The target is a bacterial anti-sigma factor antagonist, possibly a single domain of the full protein, and the binder is an antibody Fv with heavy (HC) and light (LC) chains.

Target sequence: MGAILNTTAFVSDKVQTNGDISVIKVKGYLDATTSEELDSKIDEMLKAKHFNIIVDLHEVEYVSSMGWGVFLSKIRDVRMNDGDLKLARMQPDVYEVYRVLEFELFLKSYDTLAEAIAGFSRNGHAIS

Starting binder: VH: EVQLQQSGVELVRAGSSVKMSCKASGYTFTSYDMNWVKQRPGQGLEWIGYNNPRNGYATYNEKFKGKTTLTVDKSSNTAYMQLRSLTSEDSAVYFCARNGERVILDAMEYWGQGTTLTVSS VL: DIQMTQIPSSLSASLGDRVSISCRASQDVYQFLNWYQQKPDGTIKLLIYFANKLLSGVPSRFSGSGSGTDYSLTISNLEQEDIATYFCQQNLNFPYTFGGGTKLEIK

A model of the two together, with the target as the first chain:
Amino acid sequence: MGAILNTTAFVSDKVQTNGDISVIKVKGYLDATTSEELDSKIDEMLKAKHFNIIVDLHEVEYVSSMGWGVFLSKIRDVRMNDGDLKLARMQPDVYEVYRVLEFELFLKSYDTLAEAIAGFSRNGHAIS
Amino acid sequence: EVQLQQSGVELVRAGSSVKMSCKASGYTFTSYDMNWVKQRPGQGLEWIGYNNPRNGYATYNEKFKGKTTLTVDKSSNTAYMQLRSLTSEDSAVYFCARNGERVILDAMEYWGQGTTLTVSS
Amino acid sequence: DIQMTQIPSSLSASLGDRVSISCRASQDVYQFLNWYQQKPDGTIKLLIYFANKLLSGVPSRFSGSGSGTDYSLTISNLEQEDIATYFCQQNLNFPYTFGGGTKLEIK
């Protein structure tokens, strides 16, 4: 069973961003139900003009096709608003799917929350 | 070798119920979701839903919620589908199908041979 | 619900031919598109997942392509064993939905 544990918004001391950085923490299985909840949560953030999003996957054991679909469908809207949707702290089995299916072509992933936050830096985006 | 062995042909009267089985072998039963799919004669495929055999929870296509009950028995590695209040529209072949490995993203990799249900008036 | 439209509904071709089957989704399915083969005896096999990934053991003459709402299955160098009905299926959202099928016959 999966759950969205919390969402935290903040202003980073270490990077300049257009608006707050939001971290959504998820636990367990990103199954059909949890994926719908995540989809709705991201829609709420977009309406509130929060376009700098990190999904923390540290406690996520499994991501269903629907869960990946949320990431792939929402990142288009987020990037159209000069933001990004970043994944952080994937467990090895989840990361293997990310690699094998070449999701890195669309979604950025980081080993730590600090690295994901730093990834909103203009220098990181401009080089890539 | 992964195998899904479905129960045999069912001939039943309208208004009754039927319960068909899908016995799994060759893998850890609790590690993969089990789907059910309907195929009416000369028609395409309809997804009915799936069980998570670890916890027994089922997810249904809304079209089938009032018609079907999906269950599992971990001790016998068997998934079951019960259809109730049968009508001629329930006459079909019913397949069980197991999700593939995680990198296959919930595609249905292994299929049973199908159970043919005929509902007579 | 995401509707899947398959074209053509039936197809007749010669051994050695190259054929393509079209599958159109009512909305973007982000590559969550699978192809299945149903042989005349009724048995069903997965051929392709995630639009273009060939399942291990499936002959390389099968290929998948497409993006957004438009996807294709291509079979090159048709063989007798390819007589079957082919179905596309999206697994992005519940309910999972299938195309209407394409019945392939060899002349």

The target's site is mostly helical, taking in Ala32, the stretch from Ser65 to Arg76, and a largely hydrophobic patch from Glu96 to Phe103. Loops add Met1, Tyr29, Asp31, Tyr62 and Ser64. Numbering is sequential along each chain, with no antibody scheme, and residues without HC or LC belong to the target. Every structure and binding outcome here is computed, not measured.

## Mutant 1: HC 57

HC p.Tyr57Phe removes the hydroxyl from a CDR-H2 ring that rests against Met1. Entry — HC p.Tyr57Phe, binder against the target: no predicted change from the running best, which remains the starting design.

The phenylalanine holds no steady contact, and LC Tyr30 loses its hydrogen bond to Arg76. Neither interaction seems to contribute much.

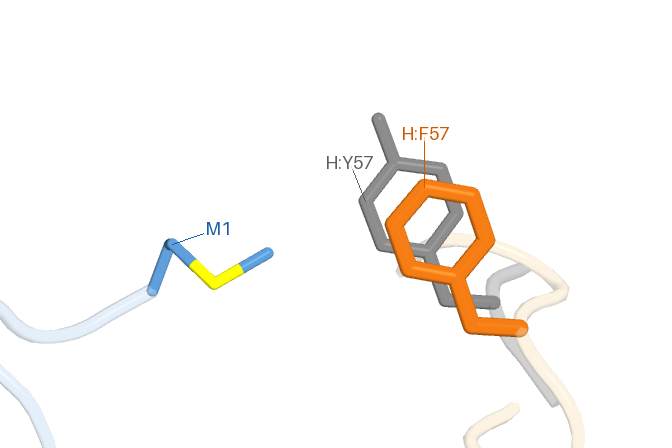
HC p.Tyr57Phe beside Met1, with the old side chain gray, the new one orange and target residues blue. Each close-up shows one of several predicted models, with close polar atoms joined by dashes; some don't hold up in repeat predictions, and the text doesn't count them.

## Mutant 2: HC 102

HC p.Arg102Glu reverses the charge of a CDR-H3 residue lying against Tyr62. With it in place, predicted binding is far weaker than for the running best.

The complex has no reliable pose. Glu61 and Asp93 are nearby and may repel another carboxylate.

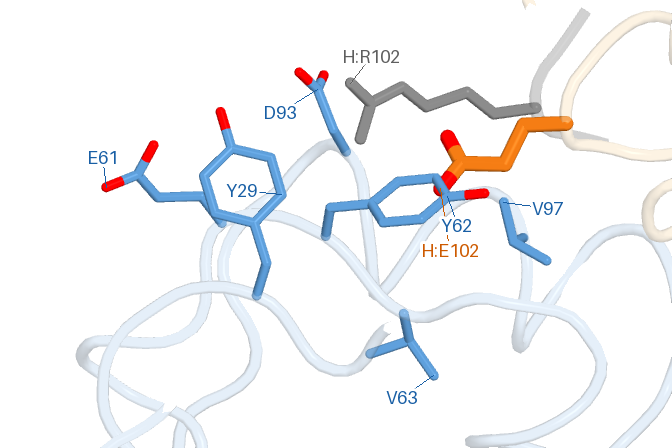
HC p.Arg102Glu among Glu61, Tyr62, Asp93 and Val97.

## Mutant 3: HC 103

HC p.Val103Phe enlarges the CDR-H3 side chain that touches Val97. This mutant should bind the target much less avidly than the running best.

The model cannot place the binder with confidence. The space beside Val97 probably suits a short, branched side chain better than a ring.

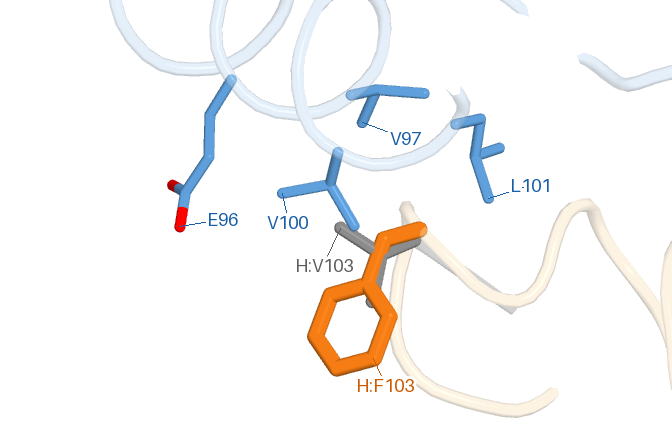
HC p.Val103Phe near Glu96, Val97, Val100 and Leu101.

## Mutant 4: HC 54 and 105

HC p.Arg54Phe replaces a CDR-H2 residue that grazes Tyr29, and HC p.Leu105Phe a CDR-H3 residue seated against Leu101. Where both are made, predicted affinity falls steeply.

No convincing pose emerges. A rigid ring may fit the hydrophobic patch less well than leucine, though either substitution could be responsible.

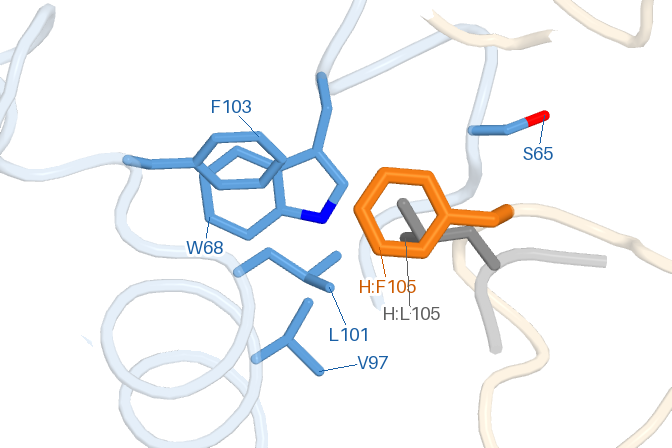
HC p.Leu105Phe overlaid on the earlier pose, with Trp68, Val97, Leu101 and Phe103.

## Mutant 5: HC 106 and LC 49

HC p.Asp106Gly removes a CDR-H3 carboxylate that hydrogen-bonds to Tyr62 and to both the side chain and backbone of Ser65. LC p.Tyr49Leu alters a framework residue that brushes Leu101. The pair likely makes a far looser binder than the running best.

The docking becomes uncertain. Glycine cannot supply those side-chain hydrogen bonds, which makes it the likelier cause, but it is not tested alone.

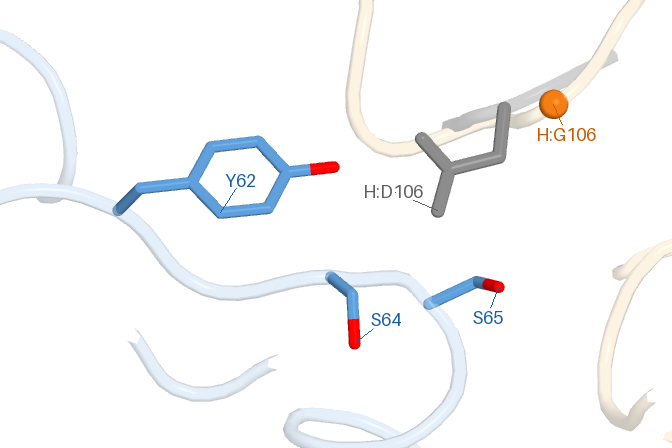
HC p.Asp106Gly beside Tyr62, Ser64 and Ser65.

## Mutant 6: HC 57 and LC 93

HC p.Tyr57Ser takes away the ring touching Met1, while LC p.Asn93Ser shortens a CDR-L3 residue at the edge of Met66. Entry — both serines, binder against the target: a predicted improvement on the running best. Both carry forward.

HC Ser57 has no stable contact, and LC Ser93 still only skims Met66. LC Tyr30 loses its hydrogen bond to Arg76, and LC Phe50 leaves Leu101. These contacts do not explain the gain.

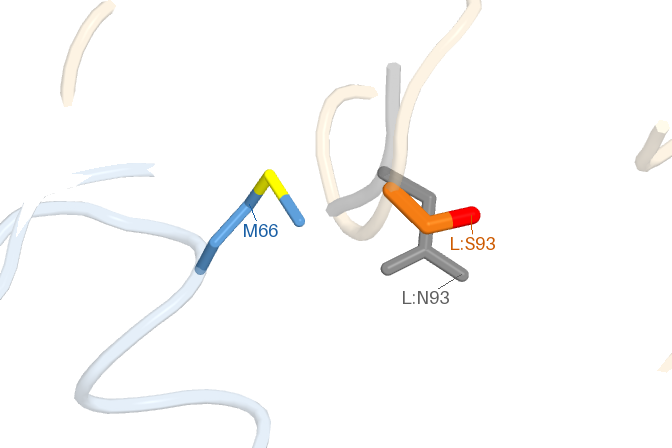
LC p.Asn93Ser next to Met66.

## Mutant 7: HC 102

HC p.Arg102Leu replaces an arginine that, in the running best, lies against Tyr62, hydrogen-bonds to the Glu61 backbone and forms a salt bridge with Asp93. With leucine in place, modelled binding is much weaker.

No dependable pose remains. Leucine gives up both polar interactions and apparently offers nothing to compensate.

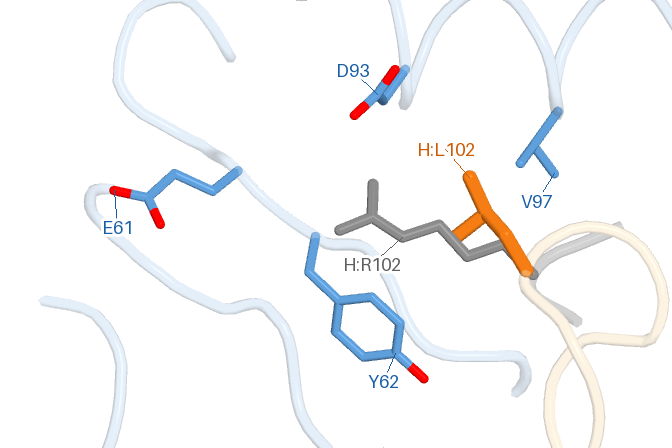
HC p.Arg102Leu with Glu61, Tyr62, Asp93 and Val97.

## Mutant 8: HC 102 and 103

HC p.Arg102Pro removes the same arginine contacts with Glu61, Tyr62 and Asp93. HC p.Val103Thr puts a hydroxyl on a residue now touching Val97 and Val100. This mutant should bind more avidly than the running best, and takes its place.

HC Pro102 keeps only Tyr62, and HC Thr103 only Val97. HC Leu105 gains Trp68 and Phe103, while HC Asp106 loses its bond to the Ser65 side chain but keeps the backbone one.

The salt bridge is therefore dispensable in this pairing. Proline may hold CDR-H3 in a shape that seats HC Leu105 better, something glutamate and leucine would not do, while threonine preserves valine's outline. Neither substitution can be credited alone.

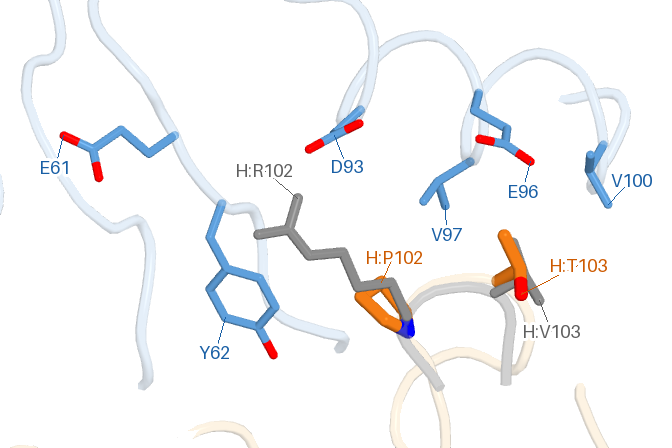
HC p.Arg102Pro and HC p.Val103Thr near Tyr62, Asp93, Val97 and Val100.

## Mutant 9: HC 104 and LC 30

HC p.Ile104Pro changes a CDR-H3 residue with no lasting target contact. LC p.Tyr30Leu replaces a CDR-L1 ring that lies across Leu72, Ser73 and Arg76 and is again hydrogen-bonded to Arg76. Where both are made, computed affinity drops sharply below the running best.

The binder finds no clear placement. Proline could distort CDR-H3, or the tyrosine's contacts could be missed.

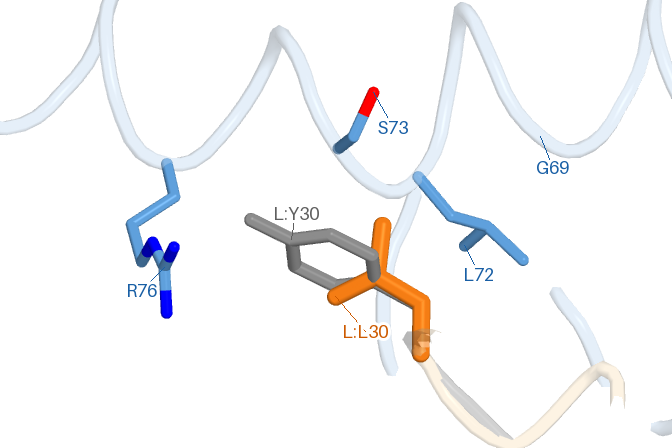
LC p.Tyr30Leu overlaid on the earlier pose, with Leu72, Ser73 and Arg76.

## Mutant 10: LC 30

LC p.Tyr30Leu now comes alone, replacing the ring that meets Leu72, Ser73 and Arg76. It likely makes the binder neither tighter nor looser than the running best, and is not kept.

Leucine retains Leu72 and Ser73 but loses Arg76, so nonpolar packing seems sufficient here. That points to HC p.Ile104Pro in mutant 9: a residue without target contacts may still shape its loop.

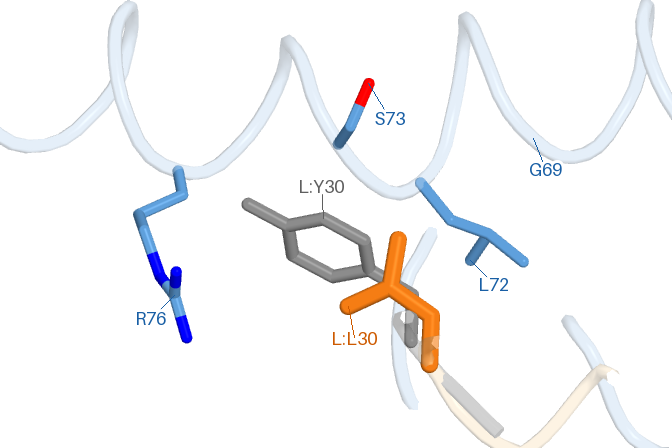
LC p.Tyr30Leu beside Gly69, Leu72, Ser73 and Arg76.

## Mutant 11: LC 91 and 92

In CDR-L3, LC p.Asn91Ile changes a residue lightly touching Ser65, and LC p.Leu92Trp one that covers Gly69. Entry — this pair, binder against the target: a large predicted regression from the running best.

The modelled pose is unreliable. Glycine lets the helix approach closely, perhaps leaving no room for tryptophan, though losing the polar asparagine could also matter.

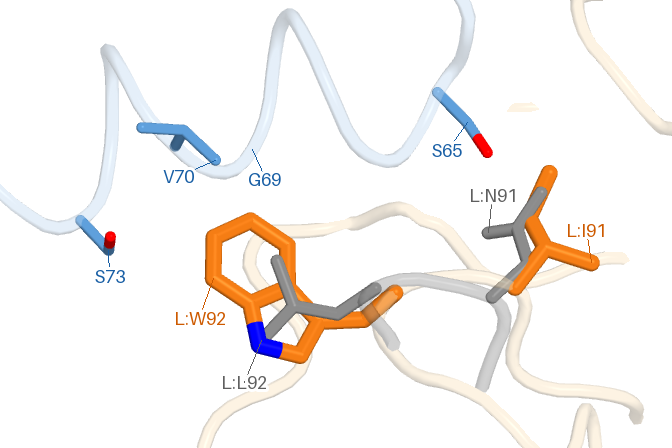
LC p.Asn91Ile and LC p.Leu92Trp facing Ser65, Gly69, Val70 and Ser73.

## Mutant 12: HC 106 and LC 50

HC p.Asp106Trp replaces the hydrogen-bond partner of Tyr62 and the Ser65 backbone. LC p.Phe50Tyr adds a hydroxyl to the CDR-L2 ring against Leu72 and Phe103. With both in place, expected binding is far weaker than for the running best.

No trustworthy complex results. Like glycine, tryptophan lacks the carboxylate, a plausible shared cause, but burying the new hydroxyl may also be costly.

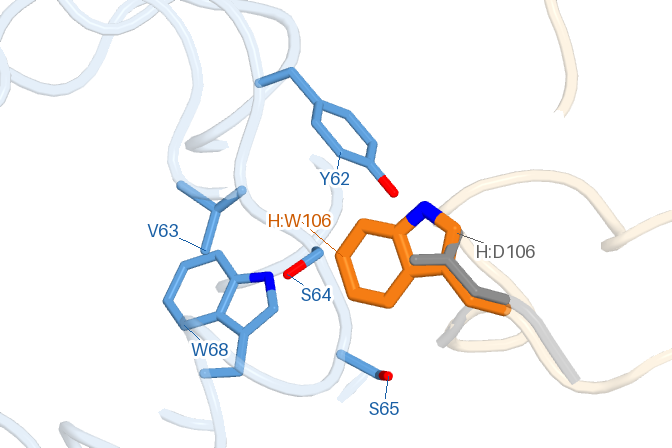
HC p.Asp106Trp overlaid on the earlier pose, with Tyr62, Ser64, Ser65 and Trp68.

## Mutant 13: LC 94

LC p.Phe94Val shrinks a CDR-L3 side chain that contacts Ala32 and Met66. This mutant should bind more avidly, and becomes the running best.

Valine keeps both contacts, and LC Tyr96 now reaches Met66 too. The smaller side chain probably lets the loop settle more closely around the methionine.

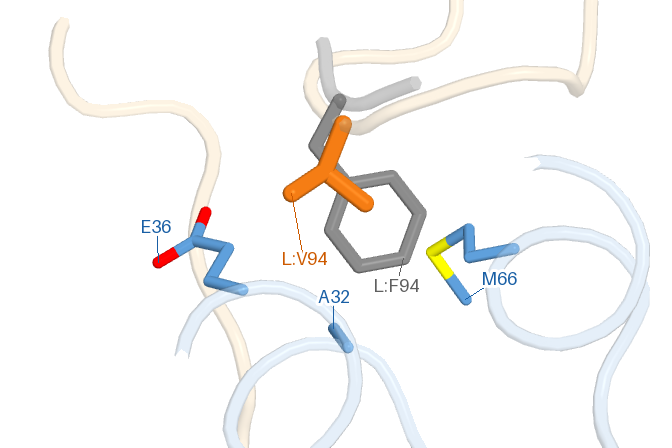
LC p.Phe94Val with Ala32, Glu36 and Met66.

## Mutant 14: HC 55 and 105

HC p.Asn55Arg lengthens a CDR-H2 residue that just reaches Met1. HC p.Leu105Tyr replaces the leucine nestled among Trp68, Leu101 and Phe103. Where both are made, predicted affinity falls far below the running best.

The pose is again uncertain. Both rings tried at HC 105 accompany large losses, suggesting crowding, although each comes with a second substitution.

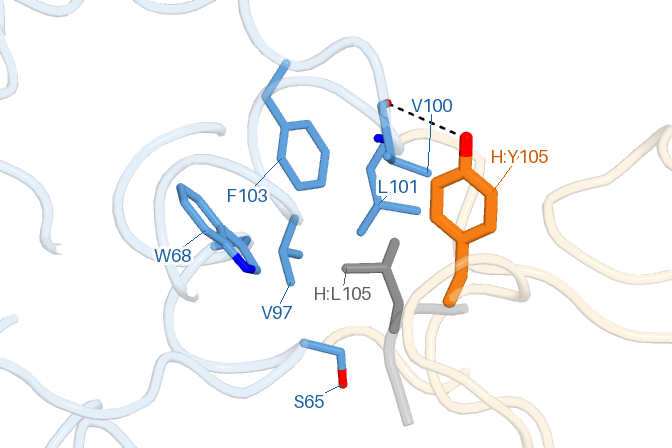
HC p.Leu105Tyr among Trp68, Val100, Leu101 and Phe103.

## Mutant 15: HC 102 and LC 32

HC p.Pro102Val replaces the proline against Tyr62, and LC p.Phe32Asn the CDR-L1 ring spanning Ser65, Trp68, Gly69 and Leu72. Together they likely make a much looser binder than the running best.

The model settles on no credible arrangement. Asparagine would cover that helix face poorly, and valine may relax CDR-H3; the effects cannot be separated.

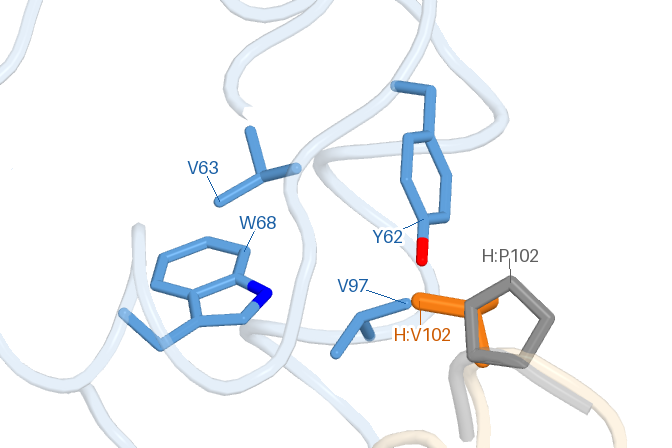
HC p.Pro102Val overlaid on the earlier pose, with Tyr62, Val63, Trp68 and Val97.

## What the target wants

The best design overall is mutant 13, predicted to bind far better than the start, with a confidently modelled interface. It carries HC p.Tyr57Ser, HC p.Arg102Pro, HC p.Val103Thr, LC p.Asn93Ser and LC p.Phe94Val.

Final binder: VH: EVQLQQSGVELVRAGSSVKMSCKASGYTFTSYDMNWVKQRPGQGLEWIGYNNPRNGSATYNEKFKGKTTLTVDKSSNTAYMQLRSLTSEDSAVYFCARNGEPTILDAMEYWGQGTTLTVSS VL: DIQMTQIPSSLSASLGDRVSISCRASQDVYQFLNWYQQKPDGTIKLLIYFANKLLSGVPSRFSGSGSGTDYSLTISNLEQEDIATYFCQQNLSVPYTFGGGTKLEIK

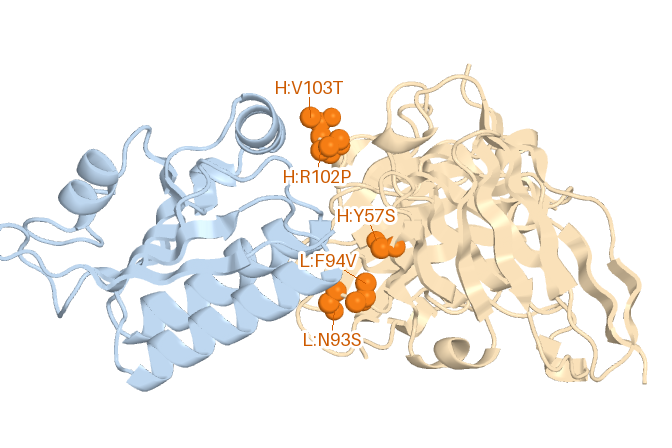
The final complex, with the target pale blue, the binder pale orange and side chains that differ from the start as orange spheres.

The predictions favor a compact CDR-H3: HC Pro102 against Tyr62, paired with a small, branched HC Thr103 against Val97, and an aliphatic HC Leu105 among Trp68, Leu101 and Phe103. The carboxylate of HC Asp106 appears to anchor the loop to Tyr62 and the Ser65 backbone.

On the light chain, the favored design keeps aromatic LC Phe32 and LC Phe50 around Leu72, LC Leu92 over Gly69, and a salt bridge from LC Asp28 to Arg76, which is never tested. A small hydrophobic residue at LC 94 suits Ala32 and Met66. LC 30 accepts tyrosine or leucine, and HC 57 needs no contact with Met1.

The predictions argue against glutamate or leucine at HC 102, a ring at HC 103 and, by inference, proline at HC 104. Less certainly, because the evidence comes from paired substitutions, they discourage rings at HC 105, extra bulk at LC 92, a small polar residue at LC 32 and removal of the HC 106 carboxylate.